# Changing a nanobody against a DUF1476 protein, step by step

The target is a DUF1476 domain-containing protein from Rhodospirillaceae.

Target sequence: MSNVFDDRKKAFEAKYQHDEEQRFRLVSHRNHLFGLWAAEALGLTGADAETYARGVVEVELTARGEDAVIGRVLGDLAARGIDIGEGRLRIKLEKCQGQAEARERAHPREPF

Starting nanobody, numbered sequentially along the chain: QVQLQESGGGLEQPGGSLRLSCATSGVTFNINAIGWYRQAPGKQRELVATFLSGGRILYADFVEGRFTISRDNAKNTVYLQMNGLRPEDTAVYYCHALEIPAGSPRVNDYWGQGTQVTVSS

Modelled complex:
């Protein structure tokens, strides 16, 4: 027979798995927004911009955390002589995080 | 609507093999990544293997050549062949799809319910 502690553990584990999926969705959305912005800063348009932004999302899959995403974009900007440094990139990524979070609050359960 | 259903998990002995299947439905041609993640109790969900855009495949370092991802597009099914199983491979394995629609800032991701893989010590 379950007791109060067993019930709380099961609820915590279910919420934890849901939170993991939500965190993954938020990070992927943040990185996509960031990649679209970076594509524009690089002068890319149309399909080229979309391809670039998808590549930024995929960086997270190969390496962990914000440093990999920032490093990819910083390197691409530097290669083109565009003067946007790491600090400004982190500020923009934070704004993209906020945009992704705001959308999740407005549309829980992932709208199509 | 995209749906993912895993199957093929079970109990195995160390060194054994399992083949996981992920049946997909409602999938559009906009899927940009599809593959497998796993989550052991109390641990973060981690990548195992995934197809990426452009036909590329990514494996996590811990796979060490023991697992192979494959797909049958006619059946809309993605597979994970797991050989050389170890007790540390014990986890729930999830299928995941990432969709980034053209012309949209949206990112959609989809998870299956998971299939348990247990490797006895």
């Amino acid at each position: 027979m379950s007791n109060v502690f067993d019930d709380r553990k099961k609820a915590f584990e279910a919420k934890y798995q849901h939170d993991e999926e939500q965190r993954f969705r938020l990070v992927s959305h943040r990185n996509h927004l960031f990649g679209l912005w970076a594509a524009e800063a690089l002068g890319l348009t149309g399909a080229d911009a979309e391809t670039y932004a998808r590549g930024v999302v995929e960086v997270e899959l190969t390496a962990r955390g914000e440093d990999a995403v920032i490093g990819r974009v910083l390197g691409d900007l530097a290669a083109r002589g565009i003067d946007i440094g790491e600090g400004r990139l982190r500020i923009k990524l934070e704004k993209c995080q906020g945009q992704a979070e705001a959308r999740e609050r407005a549309h829980p359960r992932e709208p199509f | 609507q995209v749906q993912l259903q895993e199957s093929g998990g079970g109990l195995e002995q160390p060194g054994g093999s399992l083949r996981l299947s992920c049946a997909t439905s409602g999938v559009t041609f906009n899927i940009n990544a599809i593959g497998w993640y796993r989550q052991a109790p109390g641990k973060q969900r981690e990548l195992v293997a995934t197809f990426l855009s452009g036909g590329r495949i990514l494996y996590a370092d811990f796979v060490e050549g023991r697992f192979t991802i494959s797909r049958d597009n006619a059946k809309n099914t993605v597979y994970l062949q797991m050989n050389g199983l170890r007790p540390e491979d014990t986890a729930v394995y999830y299928c995941h799809a990432l969709e980034i629609p053209a012309g949209s800032p949206r990112v959609n991701d989809y998870w299956g319910q998971g299939t348990q893989v247990t490797v006895s010590s």

All structures and outcomes here are computer predictions, untested in the lab.

## Step 1: Leu98→Phe/Arg106→Lys

For binding to the target, Leu98→Phe/Arg106→Lys is predicted to be strongly detrimental. In the starting CDR3, Leu98 only grazes the target's Ser28 and Val57, while Arg106 lies against its Arg103 and Pro111 and hydrogen-bonds to its Phe112 backbone. The variant has no reliable placement. Phenylalanine may be too bulky, but the two changes can't be separated.

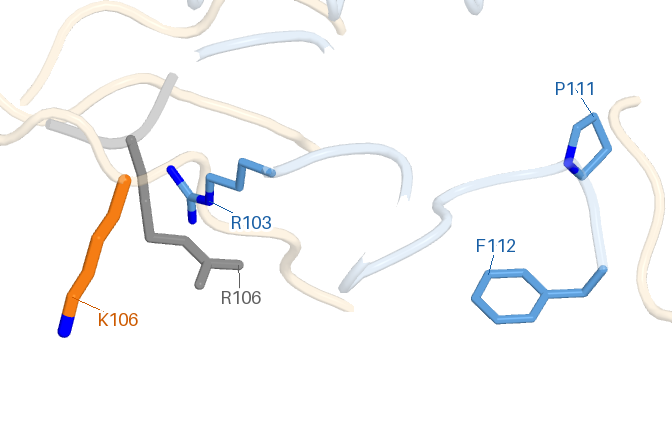
Arg106→Lys near the target's Arg103, Pro111 and Phe112, with the old side chain gray, the new one orange and target residues blue. The close-ups each come from a single predicted structure, whose polar contacts are dashed; a bond that most other predictions lack is treated as absent in the text.

## Step 2: Asn32→Tyr/Leu58→His/Asn108→Glu

Looking at Asn32→Tyr/Leu58→His/Asn108→Glu, the predicted binding verdict is favorable. In CDR1, Tyr32 keeps asparagine's contact with the target's Arg54 and also reaches Glu58, hydrogen-bonding to it as the binder's Ser53 loses a bond there. His58 in CDR2 rests on the target's Thr62, as leucine did. Glu108 in CDR3 turns a marginal contact into a salt bridge with the target's Arg109. The new polar pairings plausibly help, and all three changes carry forward.

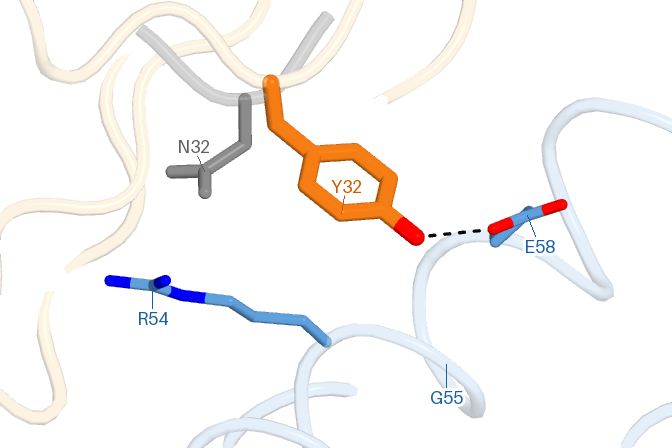
Asn32→Tyr beside the target's Arg54, Gly55 and Glu58.

## Step 3: Phe29→Ser/Leu52→Ile

Status of Phe29→Ser/Leu52→Ile: predicted affinity falls far below the best design so far. Phe29 in CDR1 has no lasting target contact, and Leu52 in CDR2 leans on the target's Glu58. The variant cannot be placed with confidence. Phe29 may support its own loop, or isoleucine may fit poorly.

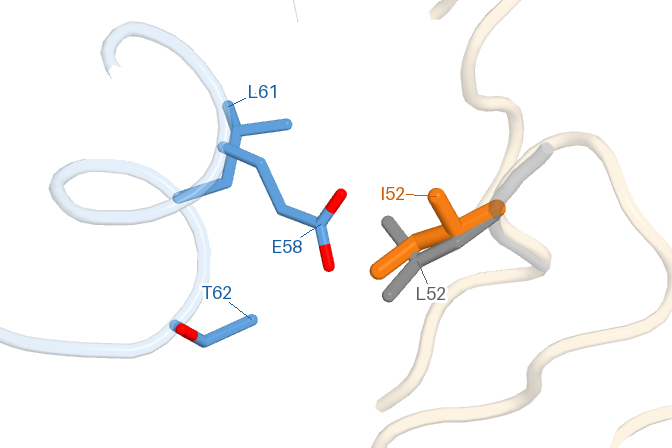
Leu52→Ile overlaid on the earlier pose, with the target's Glu58, Leu61 and Thr62.

## Step 4: Leu52→Gly/Arg106→Gln

For binding to the target, Leu52→Gly/Arg106→Gln is expected to be very harmful. Again no dependable pose emerges. Glycine removes the side chain lying on the target's Glu58, whereas Arg106 by now only brushes the target's His29, His32 and His107. That makes position 52 the likelier cause.

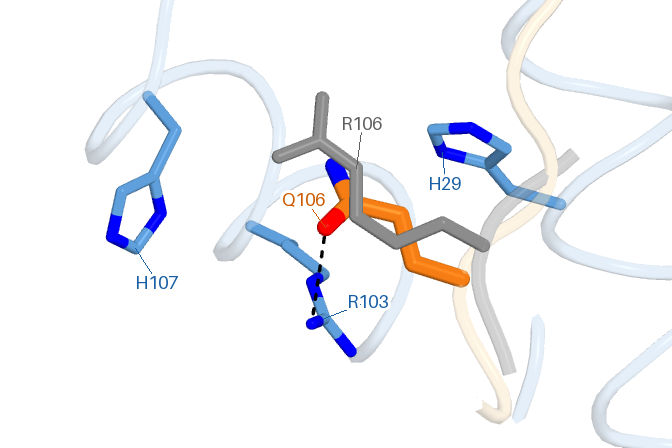
Arg106→Gln with the target's His29, Arg103 and His107.

## Step 5: Ala33→Ser/Asp109→Asn

Looking at Ala33→Ser/Asp109→Asn, the computed binding verdict is favorable. Position 33 in CDR1 just skims the target's Leu61 either way. In CDR3, Asp109 touched the target's Arg25 and formed a salt bridge with its Arg109. Asn109 instead sits against Phe24 and hydrogen-bonds to Ser28, so a neutral amide may suit this helix face better. Elsewhere, the binder's Arg106 gains a salt bridge to the target's Glu104. Both changes are kept.

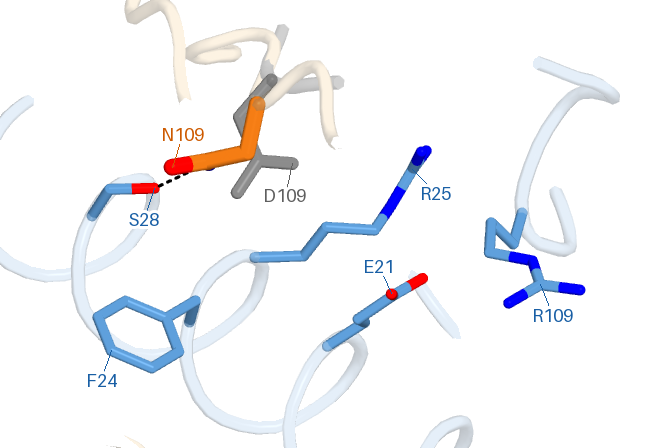
Asp109→Asn among the target's Glu21, Phe24, Arg25, Ser28 and Arg109.

## Step 6: His58→Tyr/Asn109→Ser

Status of His58→Tyr/Asn109→Ser: modelled affinity drops sharply from the best design so far. Tyr58 still meets the target's Thr62. Ser109 stays on the target's Phe24 but loses the bond to Ser28, perhaps because it is too short. The binder's framework Arg45 also loses its backbone hydrogen bond to the target's Glu20 and its salt bridge to Glu21.

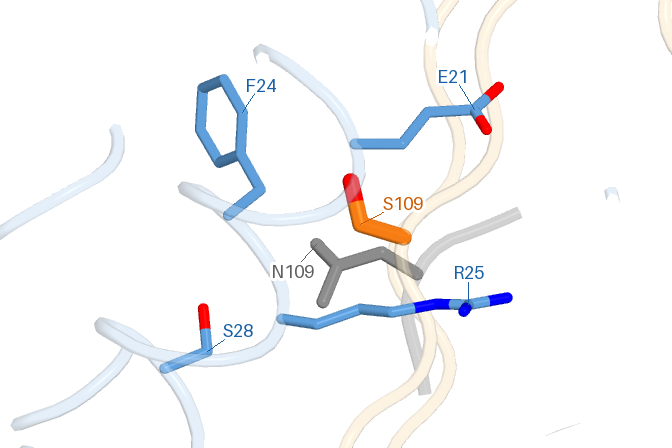
Asn109→Ser with the target's Glu21, Phe24, Arg25 and Ser28.

## Step 7: Arg106→Lys/Val107→Ile/Asn109→Gln

For binding to the target, Arg106→Lys/Val107→Ile/Asn109→Gln is predicted to be a major setback. Lys106 gives up the salt bridge to the target's Glu104, Ile107 leaves its Val57, and both engage Phe112 at the target's C-terminus. The longer Gln109 bonds to the target's Glu21 backbone instead of Ser28. The binder's Arg45 loses contacts with Glu20 and Glu21, which the new contacts apparently don't repay.

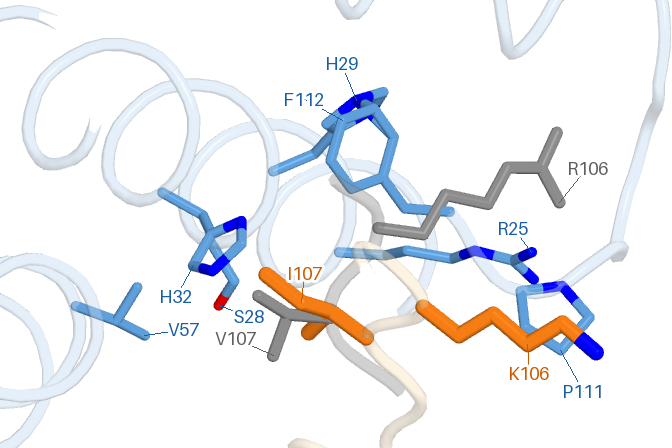
Val107→Ile and Arg106→Lys with the target's Ser28, His29, His32, Val57 and Phe112.

## Step 8: Ser33→Phe/Ser53→Tyr

Looking at Ser33→Phe/Ser53→Tyr, the predicted binding verdict is strongly unfavorable. Phe33 now presses on the target's Glu58 and Leu61. Tyr53 in CDR2 reaches the target's Arg54 and bonds to Glu58 through its backbone rather than its side chain. Despite these added contacts, the binder's Arg45 again loses contacts with Glu20 and Glu21. Two large rings may change how the whole nanobody sits.

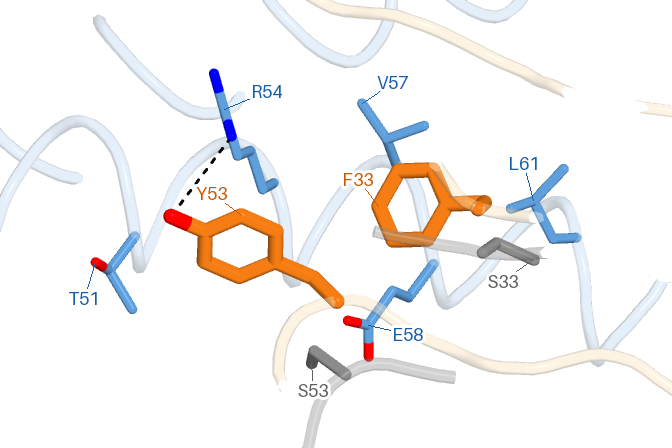
Ser33→Phe and Ser53→Tyr facing the target's Arg54, Val57, Glu58 and Leu61.

## Step 9: Pro105→Tyr/Arg106→Ser

Status of Pro105→Tyr/Arg106→Ser: predicted affinity stays about level with the best design so far. Tyr105 in CDR3 preserves the backbone hydrogen bond to the target's His32 and touches Leu36 instead of Leu33. Ser106 drops arginine's contacts with the target's His29, Glu104 and His107, suggesting they matter little. Neither change is adopted.

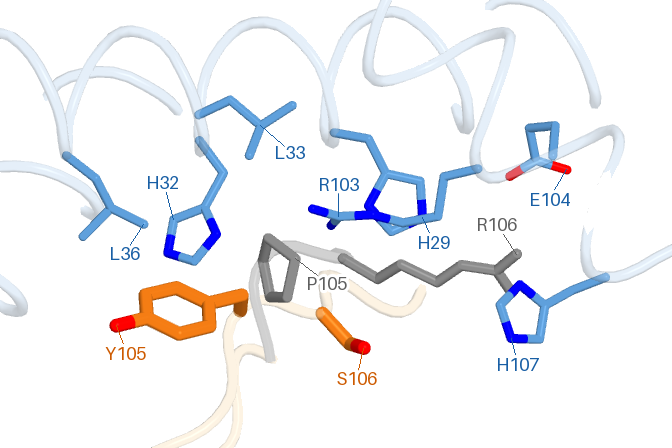
Pro105→Tyr and Arg106→Ser near the target's His29, His32, Leu33, Leu36, Glu104 and His107.

## Step 10: Ser53→Thr/Arg106→Ser

For binding to the target, Ser53→Thr/Arg106→Ser is computed to be roughly neutral. Thr53 loses the hydrogen bond to the target's Glu58, and Ser106 makes no persistent contact. With serine tolerated twice at 106, losing arginine alone probably doesn't explain steps 1, 4 and 7. The step 5 design stays.

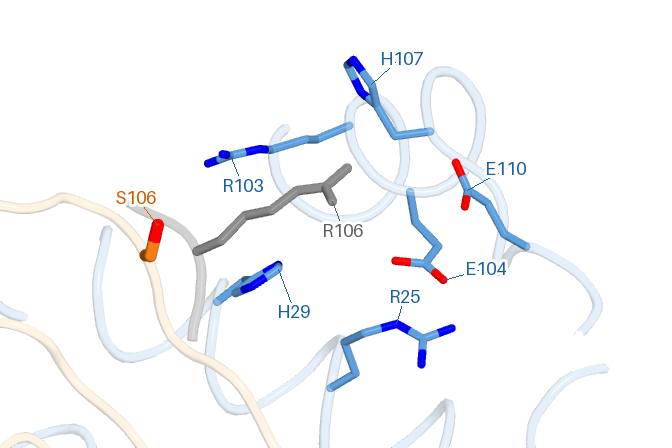
Arg106→Ser with the target's His29, Arg103, Glu104 and His107.

## Step 11: Leu52→Thr/Ser53→His/Val107→Ile

Looking at Leu52→Thr/Ser53→His/Val107→Ile, the modelled binding verdict is unfavorable. Leu52 lightly touched the target's Glu58, Leu61 and Thr62, while Thr52 only grazes Glu58. His53 loses the bond to Glu58, though that loss was tolerated in step 10. Ile107 keeps valine's contacts with the target's Ser28, His32 and Val57. Thinner coverage at 52 may contribute, as may a few lost CDR3 contacts.

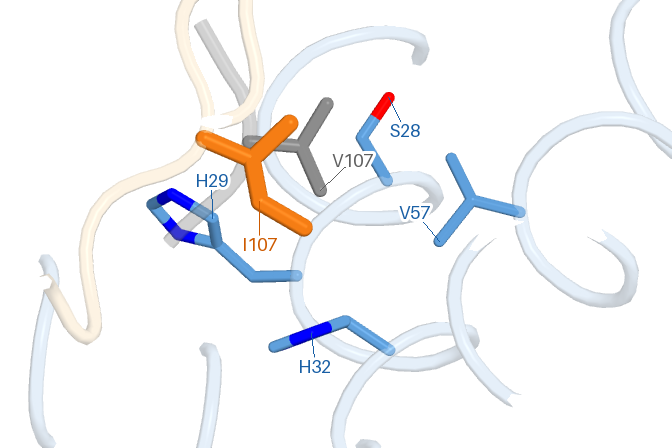
Val107→Ile against the target's Ser28, His29, His32 and Val57.

## Step 12: Ser104→Asn/Asn109→Leu

Status of Ser104→Asn/Asn109→Leu: expected affinity is lower than for the best design so far. Position 104 in CDR3 stays at the fringe of the target's His32. Leu109 touches the target's Glu21, Phe24 and Arg25 but cannot offer a side-chain bond to Ser28. The pose shifts, pulling the binder's Tyr37 off Phe24 and its Arg45 off Glu20. Hydrophobic packing seems a poor substitute for the amide.

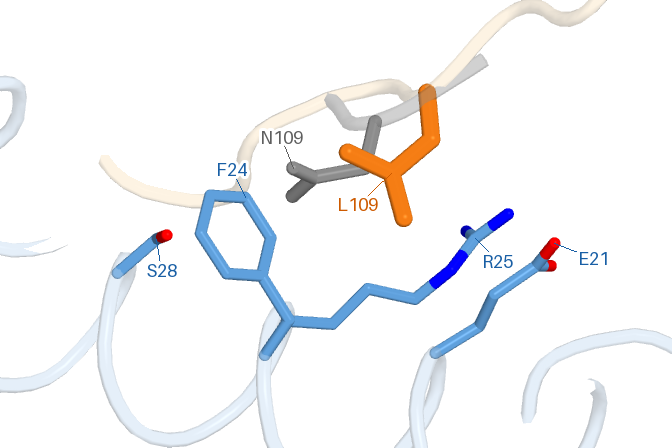
Asn109→Leu with the target's Glu21, Phe24, Arg25 and Ser28.

## Step 13: Arg56→Lys/Val107→Ser

For binding to the target, Arg56→Lys/Val107→Ser is predicted to be detrimental. Lys56 in CDR2 keeps the positive charge but not the salt bridge to the target's Glu58, perhaps lacking arginine's reach. The smaller, polar Ser107 hardly meets the target's His32 and Val57, where valine fitted snugly. Either loss could be responsible.

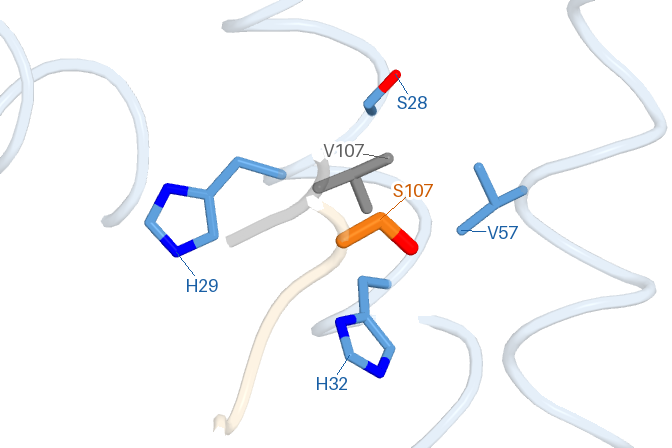
Val107→Ser with the target's Ser28, His29, His32 and Val57.

## Step 14: His58→Ile/Asn109→Lys

Looking at His58→Ile/Asn109→Lys, the computed binding verdict is heavily unfavorable. His58 rested on the target's Thr62 and Asn109 on its Phe24 and Ser28, but the variant has no trustworthy pose. A long, positive lysine near the target's Arg25 is a plausible problem, though isoleucine could contribute.

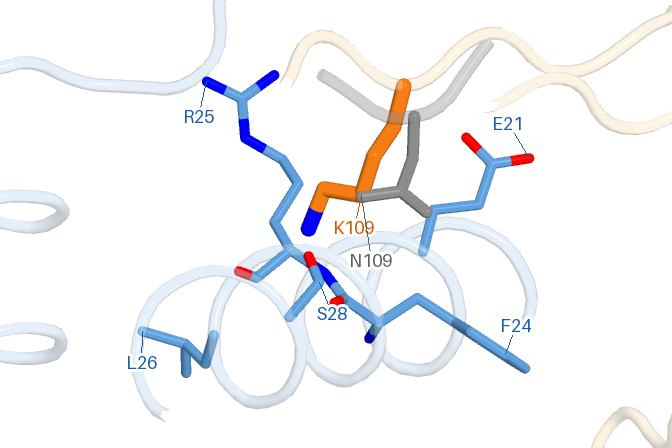
Asn109→Lys superimposed on the earlier pose, with the target's Glu21, Phe24, Arg25 and Ser28.

## Step 15: Ser104→Thr/Asn109→Phe

Status of Ser104→Thr/Asn109→Phe: predicted affinity is far below the best design so far. Thr104, like serine, scarcely reaches the target's His32. Phe109 touches the target's Phe24 without the Ser28 bond, and the binder's Tyr37 and Arg45 come away from Phe24 and Glu20. The resemblance to step 12 points toward position 109.

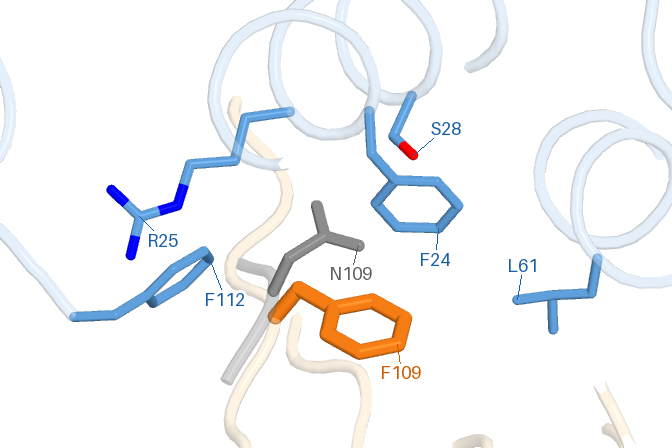
Asn109→Phe near the target's Phe24, Arg25, Ser28 and Leu61.

## Step 16: Tyr32→His/Ala102→Tyr

For binding to the target, Tyr32→His/Ala102→Tyr is predicted to be beneficial. Tyr32 was by now only leaning on the target's Arg54. The binder's His32 keeps that contact and hydrogen-bonds to both Arg54 and Glu58, as suits a ring that can donate and accept. In CDR3, Ala102 had no stable contact, but Tyr102 lies on the target's Glu50 and Arg54 and bonds to Thr51. The binder's Gly103 also regains a backbone bond to Glu50. Either change may drive the gain, and both carry forward.

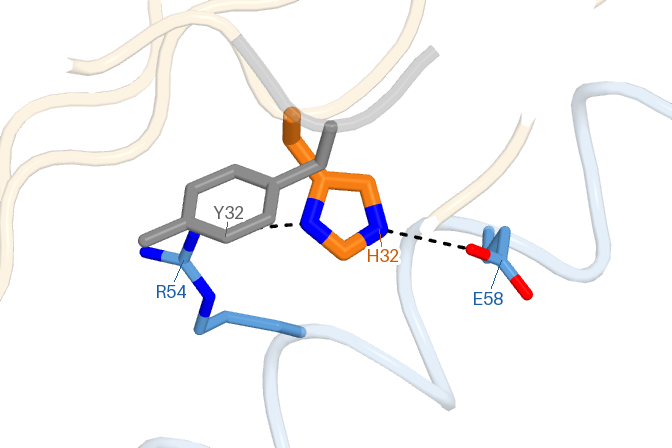
Tyr32→His beside the target's Arg54 and Glu58.

## Step 17: Leu52→Lys/Gly103→Val

Looking at Leu52→Lys/Gly103→Val, the expected binding verdict is very unfavorable. Leu52 covered the target's Glu58 and Thr62, and Gly103 bonded to its Glu50. The variant finds no convincing placement, even with a positive charge offered to Glu58. Leucine's shape may be needed, or valine may distort the CDR3 turn.

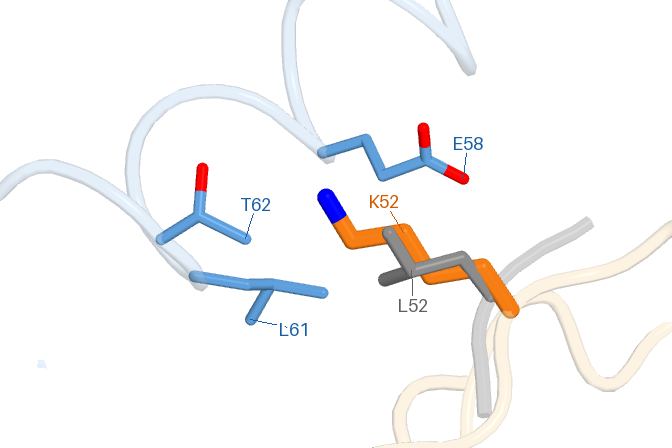
Leu52→Lys overlaid on the earlier pose, with the target's Glu58, Leu61 and Thr62.

## The resulting design

The best design overall comes from step 16 and carries Asn32→His/Ala33→Ser/Leu58→His/Ala102→Tyr/Asn108→Glu/Asp109→Asn. It is predicted to bind far better than the start, with a confidently modelled interface.

Final sequence: QVQLQESGGGLEQPGGSLRLSCATSGVTFNIHSIGWYRQAPGKQRELVATFLSGGRIHYADFVEGRFTISRDNAKNTVYLQMNGLRPEDTAVYYCHALEIPYGSPRVENYWGQGTQVTVSS

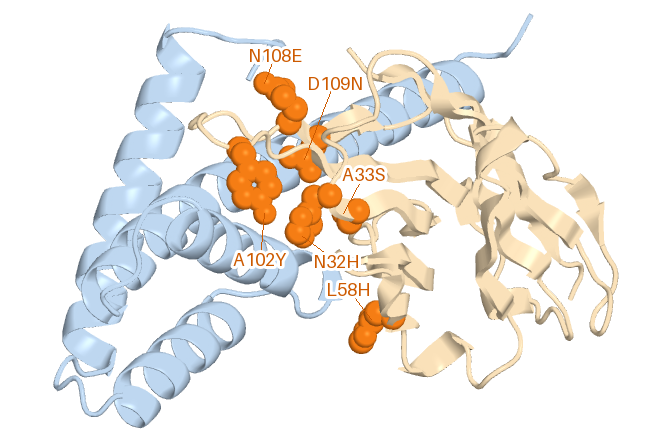
The final complex, with the target pale blue, the binder pale orange and side chains that differ from the start as orange spheres.

## What this target wants from a binder

The predictions favor covering two helical stretches, although every step combined changes, so single-position preferences are inferences.

On the target's Glu20 to His32 stretch, they favor a small neutral amide at binder position 109, touching Phe24 and bonding to Ser28, and a compact hydrophobic residue such as valine at 107. The framework matters too: the binder's Tyr37 and Trp111 lie on Phe24, and its Arg45 holds Glu20 and Glu21. Several of the poorest variants loosen that Arg45 grip.

On the target's Glu50 to Thr62 stretch, they favor rings that can hydrogen-bond, namely the binder's His32 and Tyr102, along with Arg56 to pair with Glu58. The binder's Leu52, His58, Leu98 and Ile100 supply packing, and Gly103 adds a backbone bond. Nearby, an acidic residue at 108 complements the target's loop residue Arg109.

The predictions argue against replacing Leu52 or Asn109, or putting large aromatics at both 33 and 53, while positions 105 and 106 look more forgiving. Extra local contacts are not favored when they come at the expense of the framework's hold on the target.